Side-chain substitutions in a minibinder against an Actinomycetes ubiquitin-like domain

An aspartate flanked by isoleucine and leucine places a negative charge on an otherwise greasy stretch of strand. This strand and a neighbouring helix form the site on the target, a ubiquitin-like domain-containing protein from Actinomycetes.

Target sequence: MIEITLVYTQRQIDLLVPGAIRFHRLRQLIREAFAAKGMVLPDDFSFVLEDKALAVSGYDFISSFGIGNGDRLQIVT

Starting 70-residue minibinder: NILILLRTIRSSERTVKRYARRAYRRLAGFYGENGVIVFIFRDNPSEGIYPVVFEISLEERERERERERQ

Modelled complex:
């Protein structure tokens, strides 16, 4: 289980996910959760780590990227 | 399939994270470690604090179709 914080438009979302989830699946689930709260994310939204560039493949597990507990991902549209 | 717990909680970061960890641990015990995701939106005062269990969108559509068949 990985604990991360999503940051979007001054909102913070706490996210607890299995490390064995693929990045493309996580993106889809985030879009669905935001839509359920009335926030529409475009299909091409991305993430920025606060202190490093995020270079990931959509098919890799998120645990493989150095994304770990306490990381903050800013959603960029 | 993955169970999504989706909630909006207006509280301190520490309180929200503690709630999220407890919720994840409990649900993962029932659905397996890879079967659960927890989303908690902070700073949404319009709806108050209610527990909301949110399953995958496909399951919501199936429930809607079952109601329509009645």
């Amino acid at each position: 289980m990985i604990e991360i914080t999503l940051v979007y438009t001054q909102r913070q979302i706490d996210l607890l996910v299995p490390g064995a989830i693929r990045f493309h699946r996580l993106r889809q689930l985030i879009r669905e959760a935001f839509a359920a709260k009335g926030m529409v994310l475009p299909d091409d939204f991305s993430f920025v780590l606060e202190d490093k560039a995020l270079a990931v493949s959509g098919y890799d597990f998120i645990s493989s990227f150095g994304i770990g507990n306490g990381d903050r991902l800013q959603i960029v549209t | 399939n993955i169970l999504i717990l989706l909630r909006t909680i207006r509280s301190s970061e520490r309180t929200v994270k503690r709630y999220a960890r407890r919720a994840y641990r409990r649900l993962a015990g029932f659905y397996g470690e890879n079967g659960v995701i927890v989303f908690i939106f902070r700073d949404n005062p319009s709806e108050g604090i209610y527990p909301v269990v949110f399953e995958i969108s496909l399951e919501e559509r199936e429930r809607e179709r079952e109601r329509e068949r009645q």

All structures and binding outcomes here are computed predictions, not measurements.

The aspartate is target Asp14. The binder's second strand pairs with its backbone and that of target Leu16, while binder Phe39 and Phe41 reach between the target's strand and helix. Each variant is built on the best design so far, the incumbent, and compared with it.

Changing binder leucine 6 to lysine is predicted to leave binding about the same. On the first strand, Leu6 rests against target Ala33, whereas lysine finds no lasting partner. That small contact appears dispensable, and the starting design remains the incumbent.

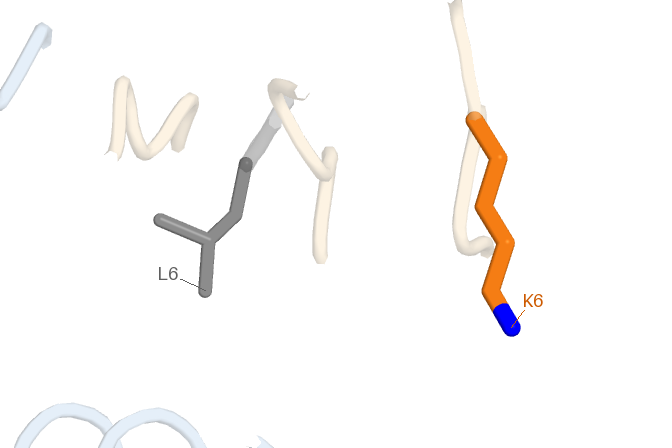
Leucine 6 to lysine, overlaid in the new pose, with the old side chain gray and the new orange; target residues, blue in close-ups, are too distant to appear. Dashes in these pictures mark polar contacts in a single prediction; the text follows the consensus of the predictions, so the two can differ.

Substituting tyrosine 24 to methionine is predicted to diminish binding. From the binder's first helix, Tyr24 covers target Met1, Leu16 and Val17. With methionine the binder cannot be placed reliably, perhaps because a flexible chain replaces a broad ring poorly.

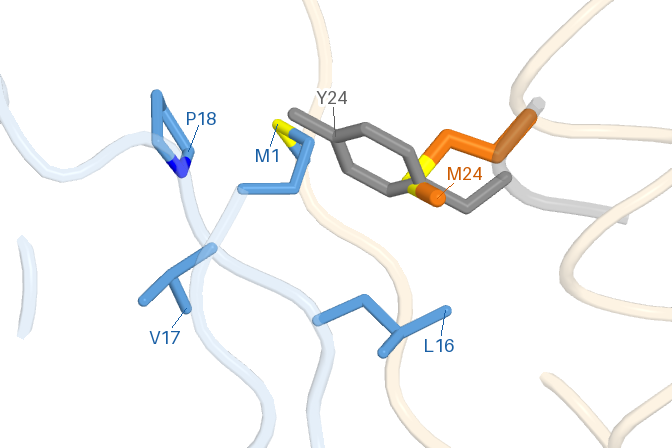
Tyrosine 24 to methionine, with target Met1, Leu16, Val17 and Pro18.

Serine 57 to aspartate makes little difference to predicted binding. Neither side chain at this third-strand position holds a contact with the target, and serine stays.

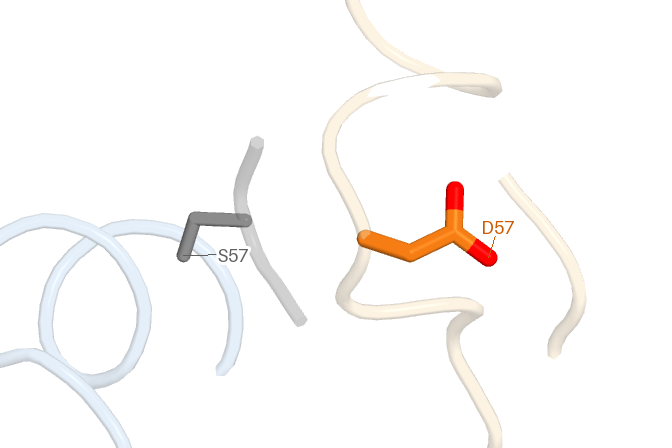
Serine 57 to aspartate, overlaid in the new pose, with no target residue in range.

With glutamate 33 to leucine, predicted binding is essentially unchanged. Either residue in this binder loop only grazes target Pro18. Binder Arg42 gains a contact with target Asp14, but the incumbent stands.

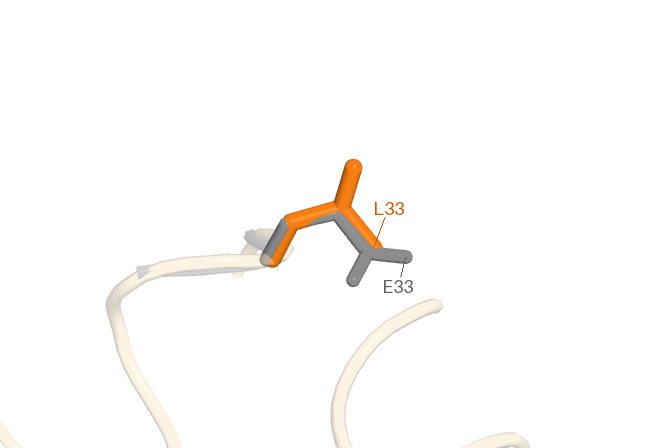
Glutamate 33 to leucine, with no target residue near enough to draw.

Arginine 42 to methionine is predicted to diminish binding sharply. In the loop after the binder's second strand, Arg42 lies against target Gln12, and their backbones share a hydrogen bond. The variant has no dependable placement. Since methionine could form the same backbone bond, the arginine side chain probably matters.

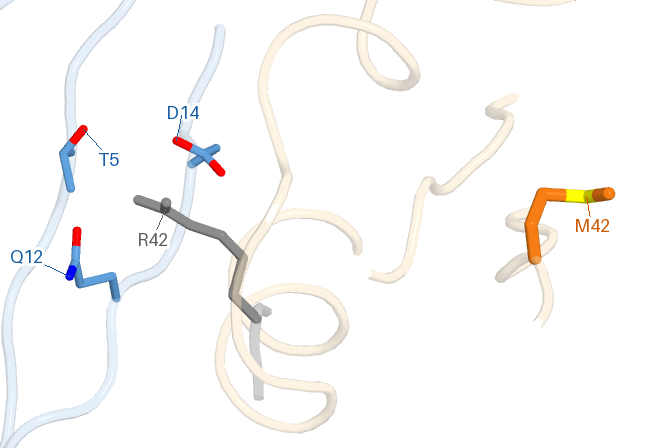
Arginine 42 to methionine, overlaid on the earlier pose, with target Thr5, Gln12 and Asp14.

The variant taking tyrosine 24 to isoleucine is predicted to diminish binding. The ring that met target Met1, Leu16 and Val17 is gone, and the binder's position becomes uncertain. Hydrophobic character alone seems insufficient for this patch.

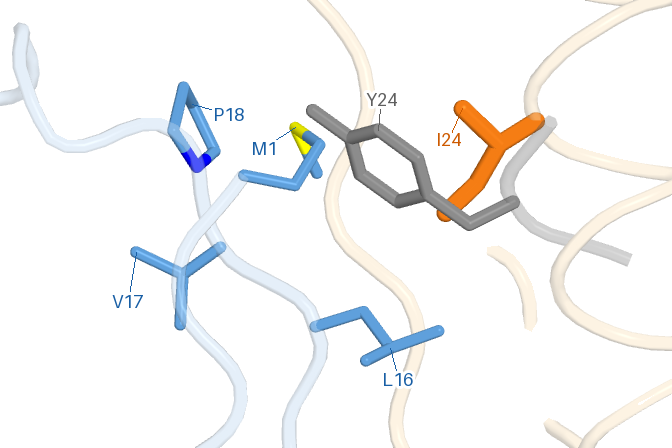
Tyrosine 24 to isoleucine, with target Met1, Leu16, Val17 and Pro18.

Changing valine 38 to glycine is predicted to boost binding greatly. This second-strand position keeps its backbone hydrogen bond to target Leu16, and the gains appear around it. Binder Ile37 now reaches target Leu29, binder Phe39 meets target Ile13, and binder Arg42 makes a new hydrogen bond to the backbone of target Gln12. Removing a side chain may let the strand settle more closely, so that its neighbours fit better. The Gly38 variant becomes the incumbent.

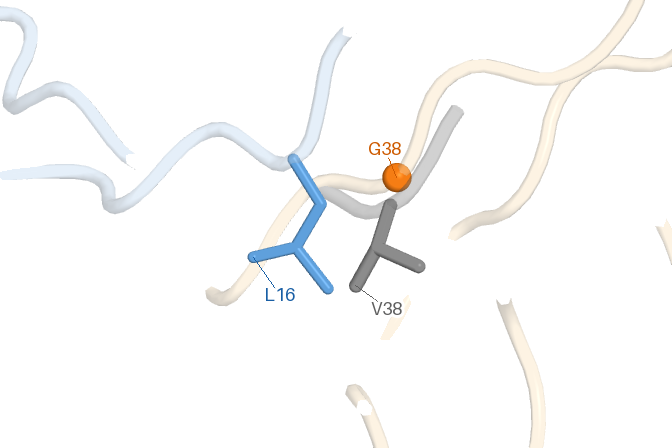
Valine 38 to glycine, with target Leu16.

Isoleucine 37 to arginine is predicted to diminish binding severely. On the binder's second strand, Ile37 nestles against target Val17 and Leu29, while the variant yields no trustworthy arrangement. The likely cost is forcing a long, charged group among nonpolar side chains that cannot replace its water.

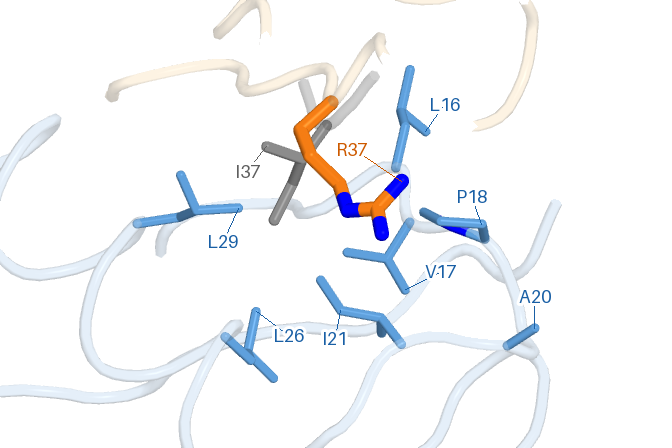
Isoleucine 37 to arginine, overlaid on the earlier pose, with target residues including Val17, Ile21, Leu26 and Leu29.

Made in the Gly38 incumbent, arginine 42 to methionine is predicted to diminish binding by a wide margin. Here binder Arg42 bonds to the backbone of target Gln12 and forms a salt bridge with target Asp14. Neutral methionine cannot supply that charge pair, which may be why no clear binding mode emerges.

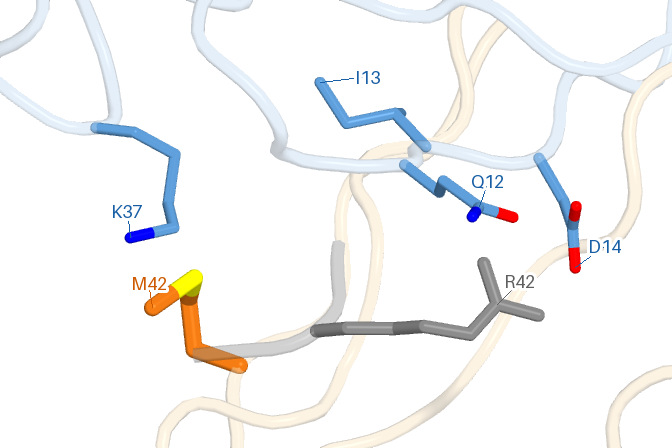
Arginine 42 to methionine, overlaid on the earlier pose, with target Gln12, Ile13, Asp14 and Lys37.

In the same incumbent, serine 57 to aspartate is predicted to boost binding. Binder Ser57 now brushes target Arg25, and aspartate turns that approach into a salt bridge. The same substitution was neutral alongside Val38, so Gly38 plausibly brings the two positions within reach. A substitution's value can depend on the rest of the design. Asp57 is carried forward.

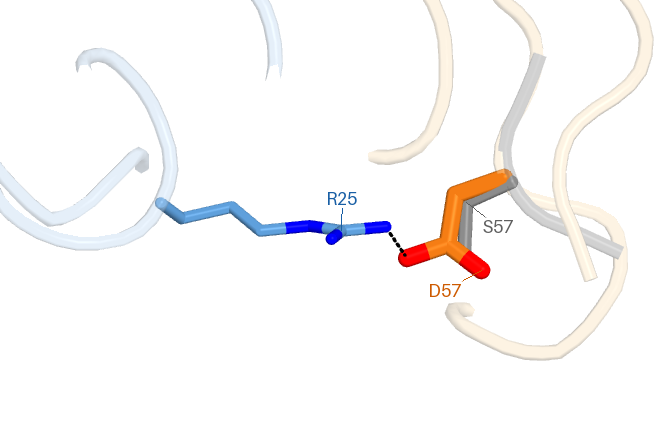
Serine 57 to aspartate, with target Arg25.

Shortening glutamate 33 to aspartate leaves predicted binding much as it was. Both acids merely skim target Pro18, as leucine did, suggesting that this loop position contributes little. The binder keeps Glu33.

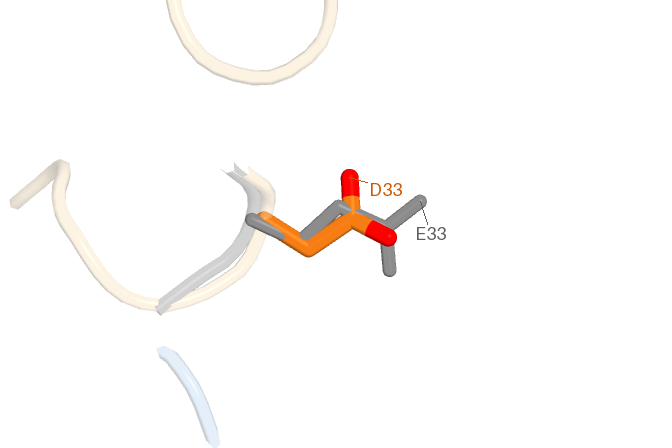
Glutamate 33 to aspartate, with no target residue near enough to draw.

Glutamate 55 to alanine is predicted to boost binding. On the binder's third strand, Glu55 touches target Leu29 and Ala33 and hydrogen-bonds to the latter's backbone, but its charge sits near target Glu32. Alanine keeps only the Leu29 contact. Meanwhile binder Ile2 and Ile4 come against target Glu32, and binder Ile37 adds target Ile21. Relief from repulsion, together with this new packing, probably outweighs the lost bond. Ala55 joins the incumbent.

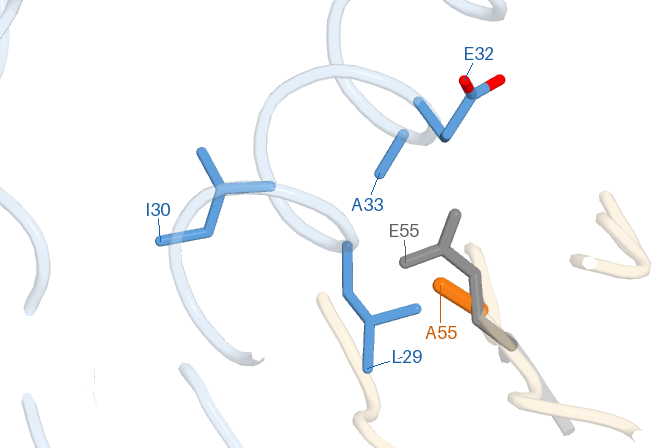
Glutamate 55 to alanine, with target Leu29, Ile30, Glu32 and Ala33.

Substituting phenylalanine 39 to tyrosine is predicted to diminish binding steeply. Both rings sit among target Ile13, Leu15, Ile30 and Ala33, and tyrosine adds hydrogen bonds to the backbone of target Leu29 and Ile30. The contacts alone do not explain the result. Burying a hydroxyl in this nonpolar pocket may cost more than its bonds return.

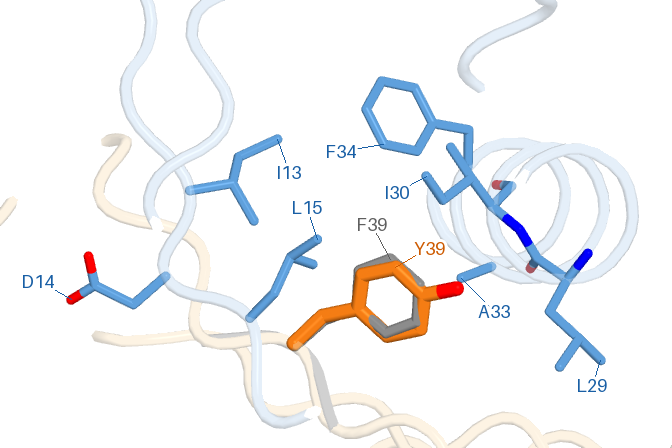
Phenylalanine 39 to tyrosine, with target residues including Ile13, Leu15, Leu29, Ile30 and Ala33.

Tyrosine 24 to leucine is predicted to diminish binding. Leucine touches target Met1 and Leu16, as tyrosine does in the incumbent, but contacts shift elsewhere. Binder Ile2 loses target Leu29 and Glu32, and binder Ile4 also loses Glu32, while binder Asn1 picks up both of these residues and target Arg25. The ring may help set how the whole binder sits.

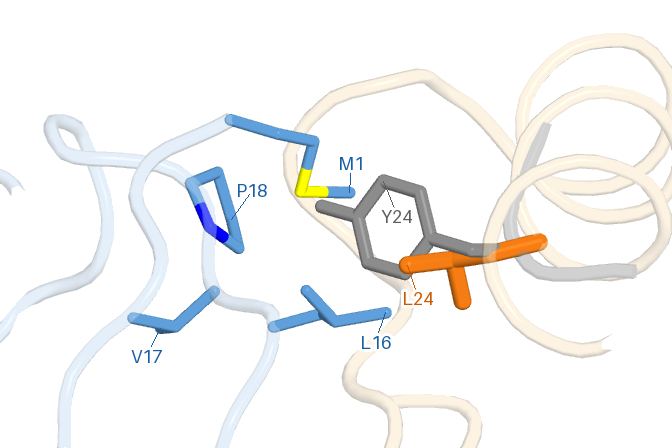
Tyrosine 24 to leucine, with target Met1, Leu16, Val17 and Pro18.

Changing arginine 42 to phenylalanine is predicted to diminish binding greatly. The salt bridge to target Asp14 disappears, and the ring instead lies against target Ile13, Ala33, Phe34, Lys37 and Met39, largely the patch that binder Phe41 occupies in the incumbent. Binder Ile37 loses target Ile21 and Leu26, and binder Ile40 loses its packing against target Asp14. The new hydrophobic contacts apparently come at the expense of the existing fit.

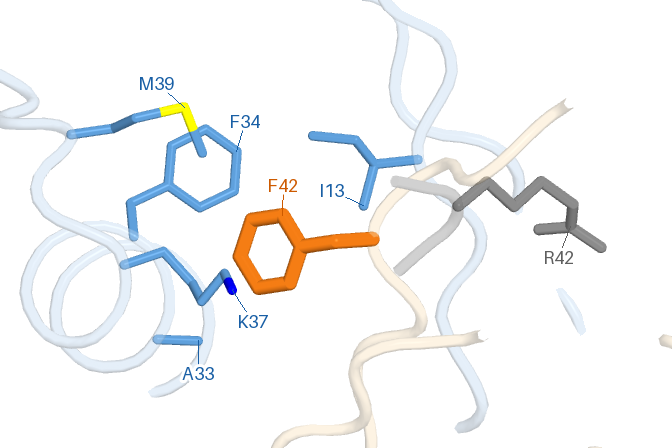
Arginine 42 to phenylalanine, overlaid in the new pose, with target Ile13, Ala33, Phe34, Lys37 and Met39.

Phenylalanine 39 to arginine is predicted to diminish binding drastically. The ring fills the pocket lined by target Ile13, Leu15, Ile30 and Ala33, whereas the arginine variant cannot be positioned with confidence. As with tyrosine, the pocket seems to reject a polar group.

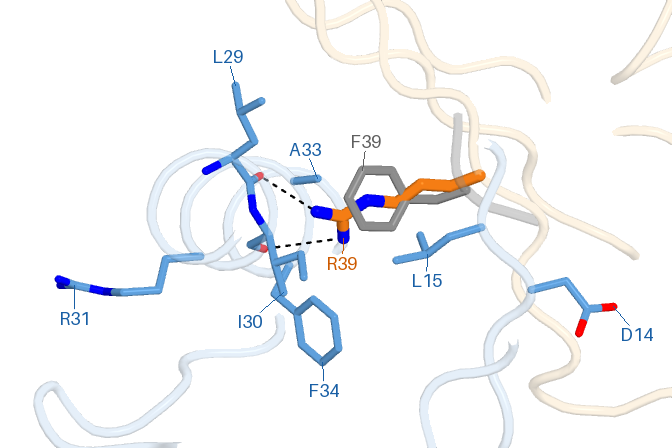
Phenylalanine 39 to arginine, with target residues including Leu15, Ile30, Ala33 and Phe34.

With phenylalanine 39 to leucine, predicted binding holds roughly level. Leucine keeps target Ile13, Leu15 and Ala33 and trades Ile30 for Phe34. Binder Ile37 takes up target Ile30 in place of Ile21, while binder Tyr24 and Asn34 gain target Val17 and Ala20, respectively. The pocket appears to need nonpolar bulk more than an aromatic ring. The incumbent retains Phe39.

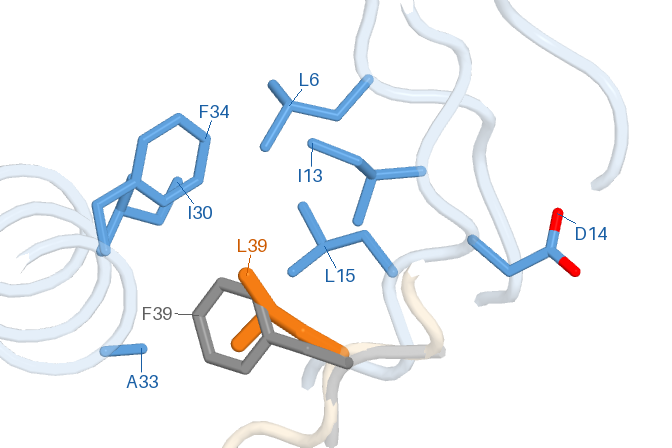
Phenylalanine 39 to leucine, with target residues including Ile13, Leu15, Ile30, Ala33 and Phe34.

The best design overall combines valine 38 to glycine, serine 57 to aspartate and glutamate 55 to alanine. Together they are predicted to boost binding greatly over the start, and the interface is modelled with confidence.

Final sequence: NILILLRTIRSSERTVKRYARRAYRRLAGFYGENGVIGFIFRDNPSEGIYPVVFAIDLEERERERERERQ

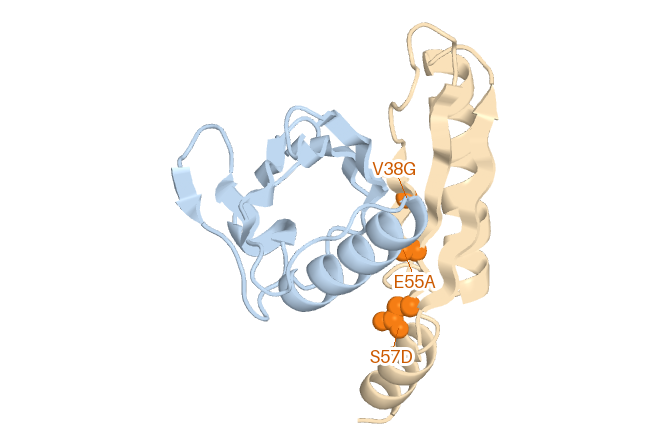
The final complex, with the target pale blue, the binder pale orange and side chains that differ from the start as orange spheres.

Against this target, the predictions favor a binder strand that pairs with the backbone of target Asp14 and Leu16, with glycine in preference to valine at binder position 38. Nonpolar binder side chains carry the centre: isoleucine at 37, phenylalanine or leucine at 39, and Phe41, which is well packed although untested by substitution. At binder position 24, tyrosine is favored over methionine, isoleucine and leucine.

Around that centre, the predictions favor matched charges, with binder Arg42 facing target Asp14 and, once Gly38 is present, binder Asp57 facing target Arg25. Small, neutral alanine suits binder position 55, beside target Glu32. Binder positions 6 and 33 tolerate the substitutions tried. The things to avoid are charge at binder position 37, polar groups at 39, a hydrophobic replacement for the arginine at 42, and an acid at 55.